Researcher: The target is an anti-sigma factor antagonist from Thalassoglobus, or possibly one domain of it: MTLNRSNFFDWKQDGKIHVVTLRVEMLTDEENLEQFDQELASIVESAMPCHMVCDLSSVRYVSSSAIGKFISLHRKMMRTNGQLILCGLQSAVKDILATSHLLKYFHVTDDASQAIKKLK

The starting design is a 68-residue minibinder: MRVTLEEIERRYGPRIMRLVREIKGEFENPEEASFMIEILYHAMKAMGEDDYEEFLIDVLRAARRRRR

How does it sit?

Modeller: All structures and binding outcomes here are predictions from modelled complexes, not measurements. The binder's third helix lays Phe35, Ile39 and Ala43 along the target's Ser64, Ile67 and Ile71. Its fourth helix sets Phe55 against the target's Ile71, Arg75 and Tyr105, while binder Asp51, Glu54 and Asp58 pair with that arginine.

Researcher: What do the substitutions P14A and F27M do?

Modeller: Predicted binding is about the same, so the starting design remains the current lead. Binder position 14 has no steady target contact either way. Methionine at 27 keeps the phenylalanine's contact with target His101 but loses Ser100.

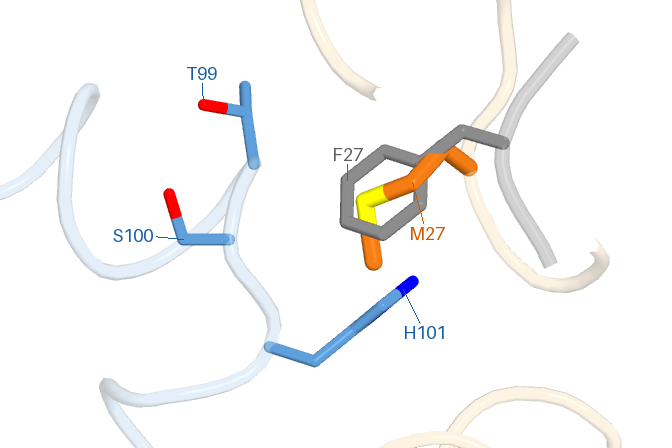
F27M beside target Thr99, Ser100 and His101, with the old side chain gray, the new one orange and target residues blue. Here and below, any dashes link polar atoms that lie close in one sampled model; the text counts only contacts that most of the models share.

Researcher: And D51W with R66M?

Modeller: The modelled interaction gets weaker. Tryptophan rests on target Arg79 but gives up the aspartate's salt bridges to Arg75 and Arg79. That may outweigh Met66's new packing around target His101 and Lys104.

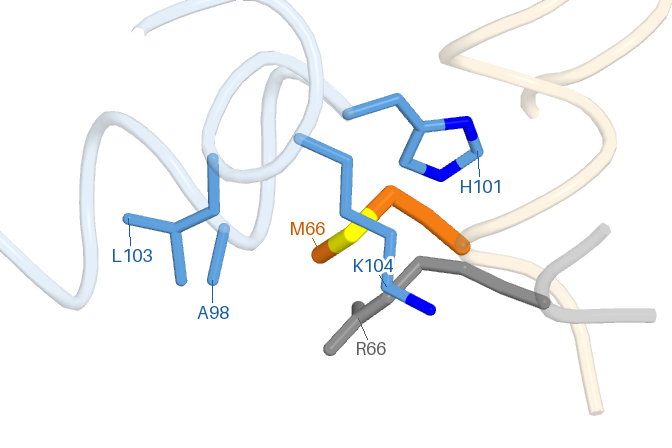
R66M with target Ala98, His101, Leu103 and Lys104.

Researcher: What about E26L and R66D?

Modeller: This is a better predicted binder and becomes the current lead. Both old side chains only grazed the target. Now Leu26 lies against target His101, while Asp66 hydrogen-bonds to that histidine and forms a salt bridge with Lys104. An acid plausibly suits this positive neighbourhood better than arginine, though either substitution could be responsible.

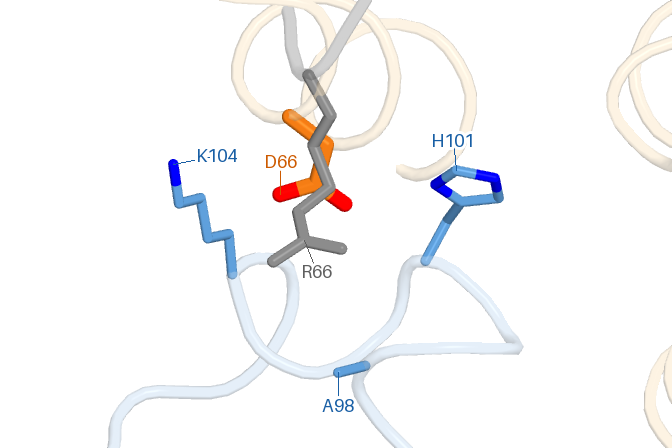
R66D with target Ala98, His101 and Lys104.

Researcher: The next step is L26M with A63L.

Modeller: It underperforms in silico. Met26 loses the leucine's hold on target His101, and Leu63 simply touches the same histidine that alanine did. Binder Ala46 also loses a backbone hydrogen bond to target Ser72, so the cost may be spread out.

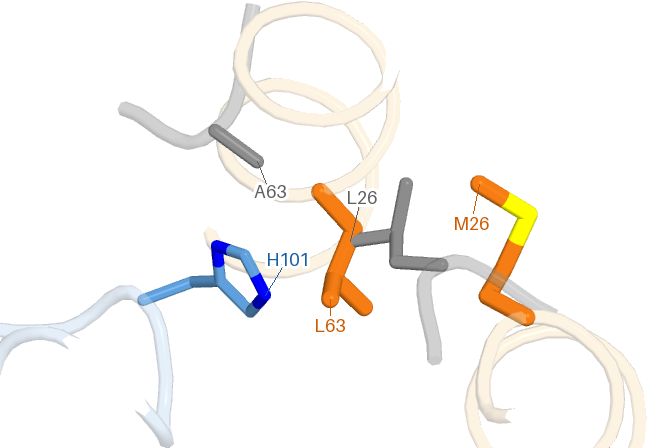
A63L and L26M beside target His101.

Researcher: How do A43L and E54M fare?

Modeller: The modelled interaction holds roughly level, and neither is kept. Leu43 reaches target Gly68 and Ile71, which alanine hardly met, while Met54 gives up the salt bridge to target Arg75. The effects might cancel, or both might be small.

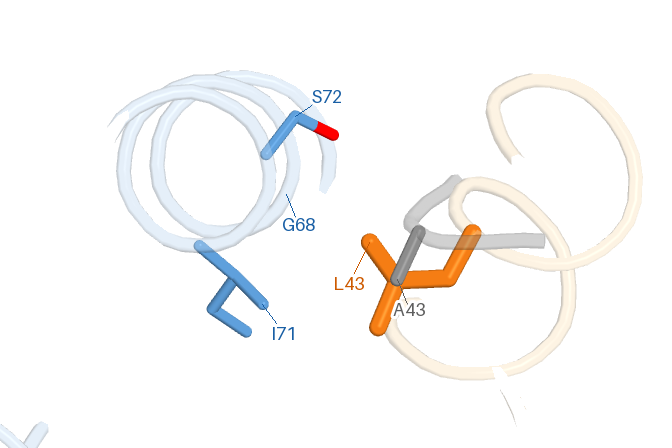
A43L with target Gly68, Ile71 and Ser72.

Researcher: And I39A together with D66L?

Modeller: That is expected to be a much weaker binder. Ala39 still touches target Ser64 and Ile67 but no longer reaches Leu102. Leu66 lies against target Lys104 without the aspartate's salt bridge or its hydrogen bond to His101. Thinner hydrophobic packing and lost polar bonds could both contribute.

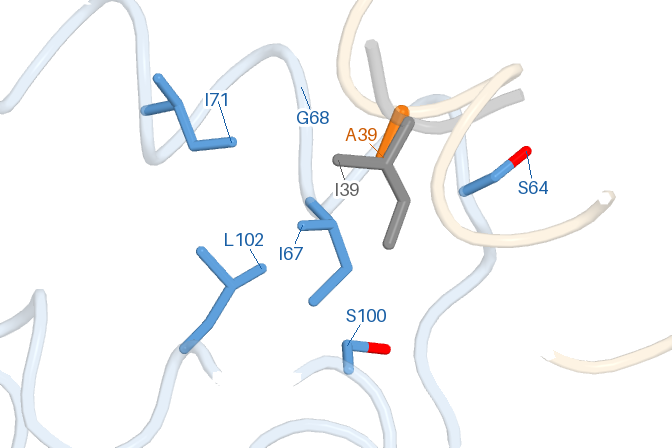
I39A with target Ser64, Ile67, Gly68, Ile71, Ser100 and Leu102.

Researcher: What happens with F35V and M47L?

Modeller: Predicted binding hardly moves, so the current lead stands. Phe35 spanned target Ser63, Ser64, Ile67 and Ile96, whereas valine reaches only Ile96. Leu47 keeps the methionine's contact with target Arg75 and adds Ser72, perhaps compensating.

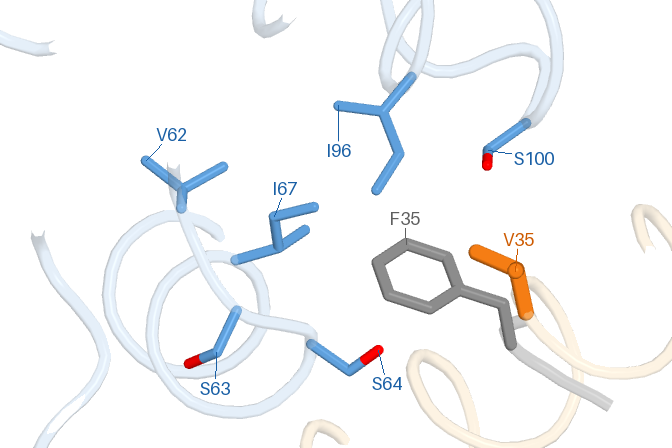
F35V with target Ser63, Ser64, Ile67 and Ile96.

Researcher: Then E54A with D66H?

Modeller: The design performs about equally in silico and is not adopted. Ala54 cannot pair with target Arg75, and His66 has no steady partner, so neither acid's salt bridge looks essential. Binder Ala43 and Met47 gain contact with target Ile71, which may offset the losses.

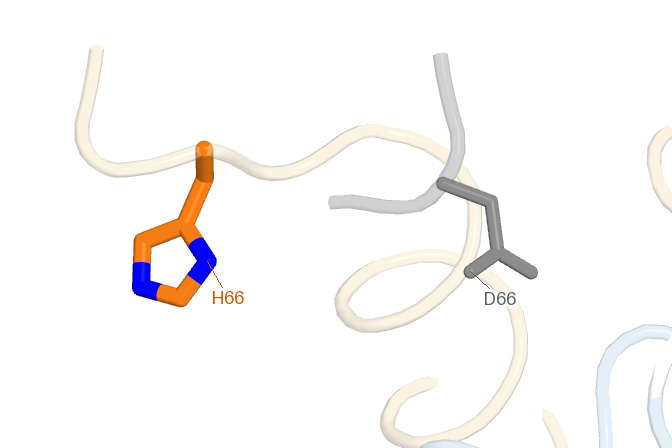
D66H, with the old binder laid onto the new pose and no target residue close enough to draw.

Researcher: What do F35I and R65Q give?

Modeller: They give a poorer predicted binder. Like valine, Ile35 retains only target Ile96. Gln65 loses the arginine's hydrogen bond to the backbone of target Lys104, and binder Asp66 lets go of His101. Since the valine design held level, these fourth-helix losses may matter.

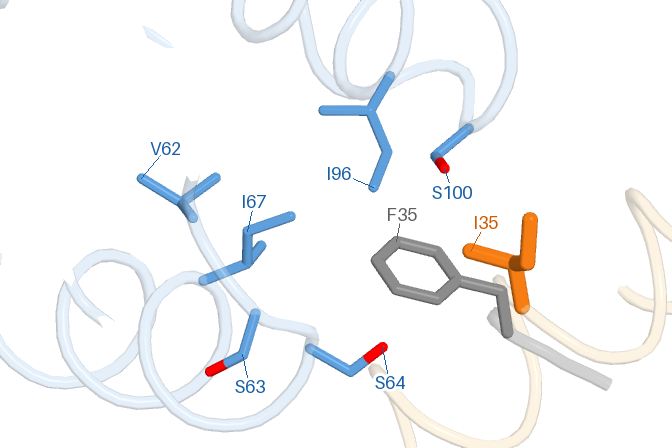
F35I with target Ser63, Ser64, Ile67 and Ile96.

Researcher: How about F55Y and D58E?

Modeller: The modelled interaction gets far weaker, and the binder shifts position. Phe55 lay on target Ile71 and Tyr105; tyrosine instead meets Leu102 and hydrogen-bonds to the Ser100 backbone. Glu58 loses the aspartate's contacts with target Arg75 and Tyr105. An added hydroxyl or a longer acid may not fit the original arrangement.

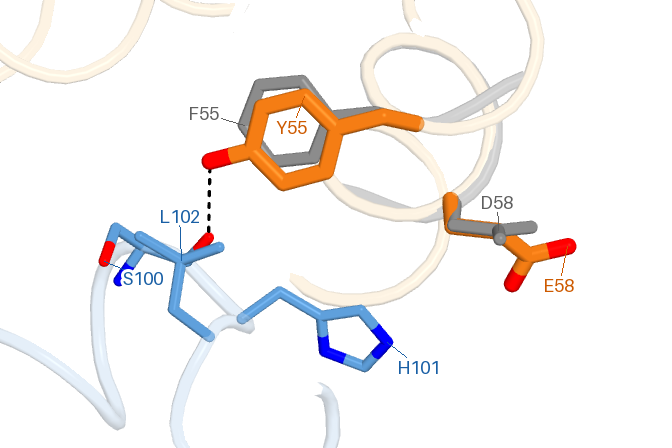
F55Y and D58E with target Ser100, His101 and Leu102, the old binder laid onto the new pose.

Researcher: And F35H with M36T?

Modeller: This pair underperforms the current lead in silico. His35 hydrogen-bonds to target Ser64, and Thr36 to Ser100, where methionine only packed. But the phenylalanine's cover over target Ile67 and Ile96 is gone, and hydrogen bonds to serines probably cannot replace it.

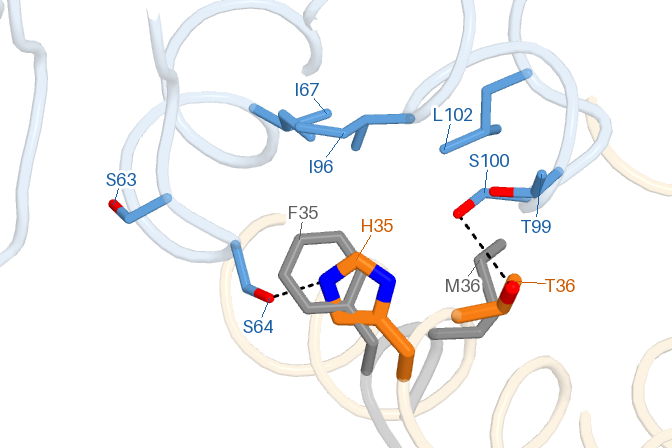
F35H and M36T with target Ser64, Ile67, Ile96 and Ser100.

Researcher: What follows from E38R and A62I?

Modeller: The modelled interaction gets stronger, making this the current lead. Ile62 keeps the alanine's contacts with target Lys104 and Tyr105 and extends to His101. Arg38 loses the glutamate's hydrogen bond to target Ser64. Fuller packing at 62 is the more visible explanation, but it is not tested alone.

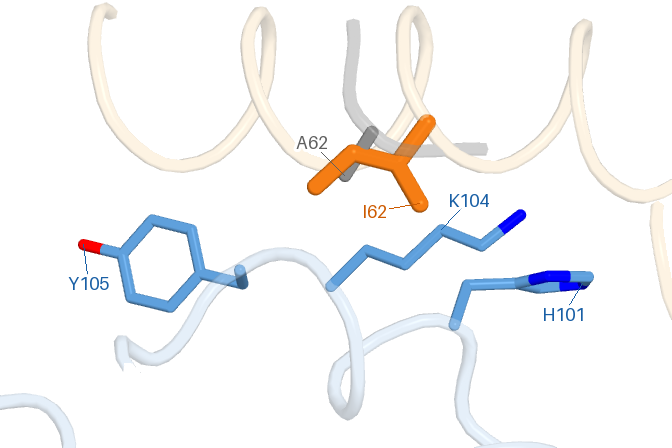
A62I with target His101, Lys104 and Tyr105.

Researcher: Next come F35D and E54H.

Modeller: The result is a far poorer predicted binder. Asp35 abandons target Ile67 and Ile96 and only brushes Ser64, while His54 loses the salt bridge to target Arg75. Earlier designs tolerated losing that bridge, so I suspect mainly the charge placed beside a hydrophobic patch.

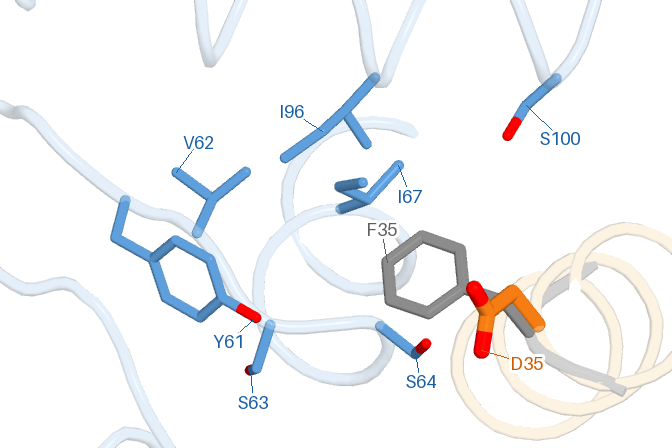
F35D with target Ser63, Ser64, Ile67 and Ile96.

Researcher: What about M47L with F55L?

Modeller: It outperforms in silico and takes over as the current lead. Met47 touched just target Arg75; leucine also packs against Ser72 and Lys76, with a backbone hydrogen bond to Ser72. Leu55 keeps target Arg75 but releases Ile71, Leu102 and Tyr105. Binder Ala43 and Ala46 now meet target Gly68 and Lys69, so the smaller residue at 55 may let the third helix settle differently.

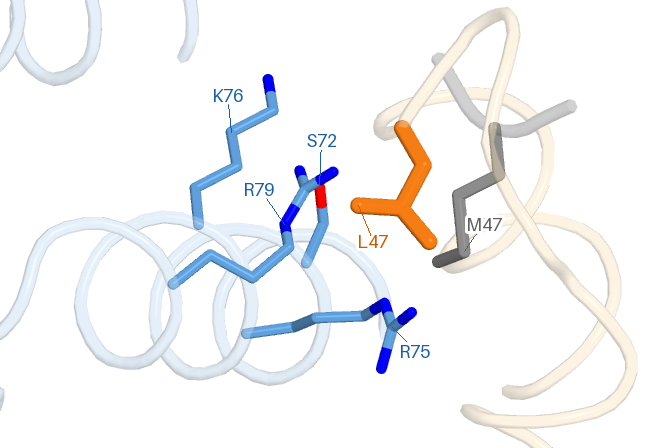
M47L with target Ser72, Arg75, Lys76 and Arg79, the old binder laid onto the new pose.

Researcher: And R38D with L55F?

Modeller: That is expected to be a weaker binder. Asp38, like arginine, scarcely meets target Ser64. Phe55 regains target Ile71, Leu102 and Tyr105, but the third helix loses its contacts with Gly68 and Lys69, possibly the costlier change.

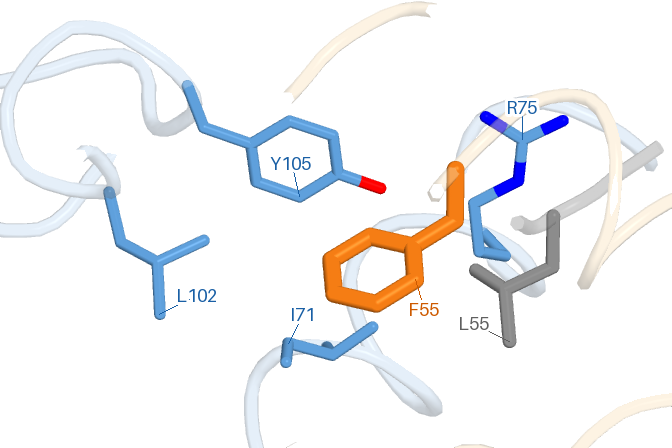
L55F with target Ile71, Arg75, Leu102 and Tyr105.

Researcher: How does H42N do alongside L55F?

Modeller: The modelled interaction weakens. Asn42 keeps the histidine's contact with target Ser65 and adds a hydrogen bond to Ser64. However, Phe55 returns to its patch on the target, and binder Met36 and Ala43 again come away from target Leu102 and Gly68, which could mask any benefit.

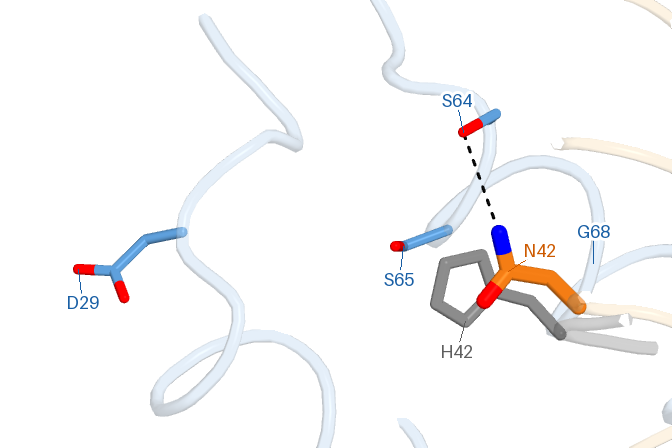
H42N with target Asp29, Ser64, Ser65 and Gly68.

Researcher: And E54D with L55F?

Modeller: This is a poorer predicted binder too. Asp54 preserves the salt bridge to target Arg75, while Phe55 brings the same trade in packing. The recurring pattern points to the phenylalanine, although it never returns without a second substitution.

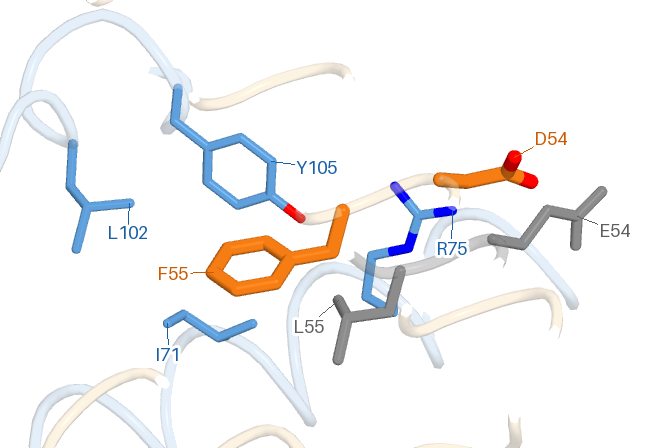
L55F and E54D with target Ile71, Arg75, Leu102 and Tyr105.

Researcher: Which design is best overall?

Modeller: The one carrying E26L, E38R, M47L, F55L, A62I and R66D. It is expected to be a far stronger binder than the start, and its interface is modelled with confidence: MRVTLEEIERRYGPRIMRLVREIKGLFENPEEASFMIRILYHAMKALGEDDYEELLIDVLRIARRDRR

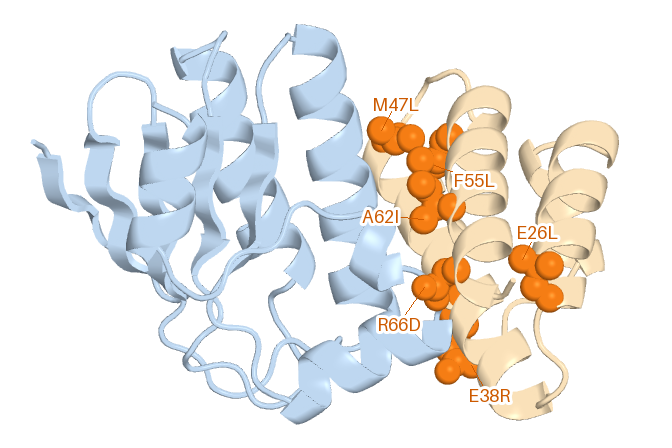
The final complex, with the target pale blue, the binder pale orange and side chains that differ from the start as orange spheres.

Researcher: So what does this target want from a binder?

Modeller: The predictions favor hydrophobic side chains at binder positions 35 and 39, with phenylalanine and isoleucine together covering target Ile67, Ile96 and Leu102. They favor leucine at 47 against target Ser72, Arg75 and Lys76, paired with leucine at 55, and isoleucine at 62 against Lys104 and Tyr105.

Acids suit the target's positive edge. In the final model, binder Asp50 pairs with target Arg75 and Arg79, and Glu54 with Arg75, while Asp66 hydrogen-bonds to His101. The acids at 54 and 66 nevertheless appear replaceable.

The predictions argue against polar or charged residues at 35, alanine at 39, tryptophan at 51, tyrosine at 55, and restoring Phe55 once Leu47 is present. Each of those hints comes from paired substitutions, so no single residue's share is certain.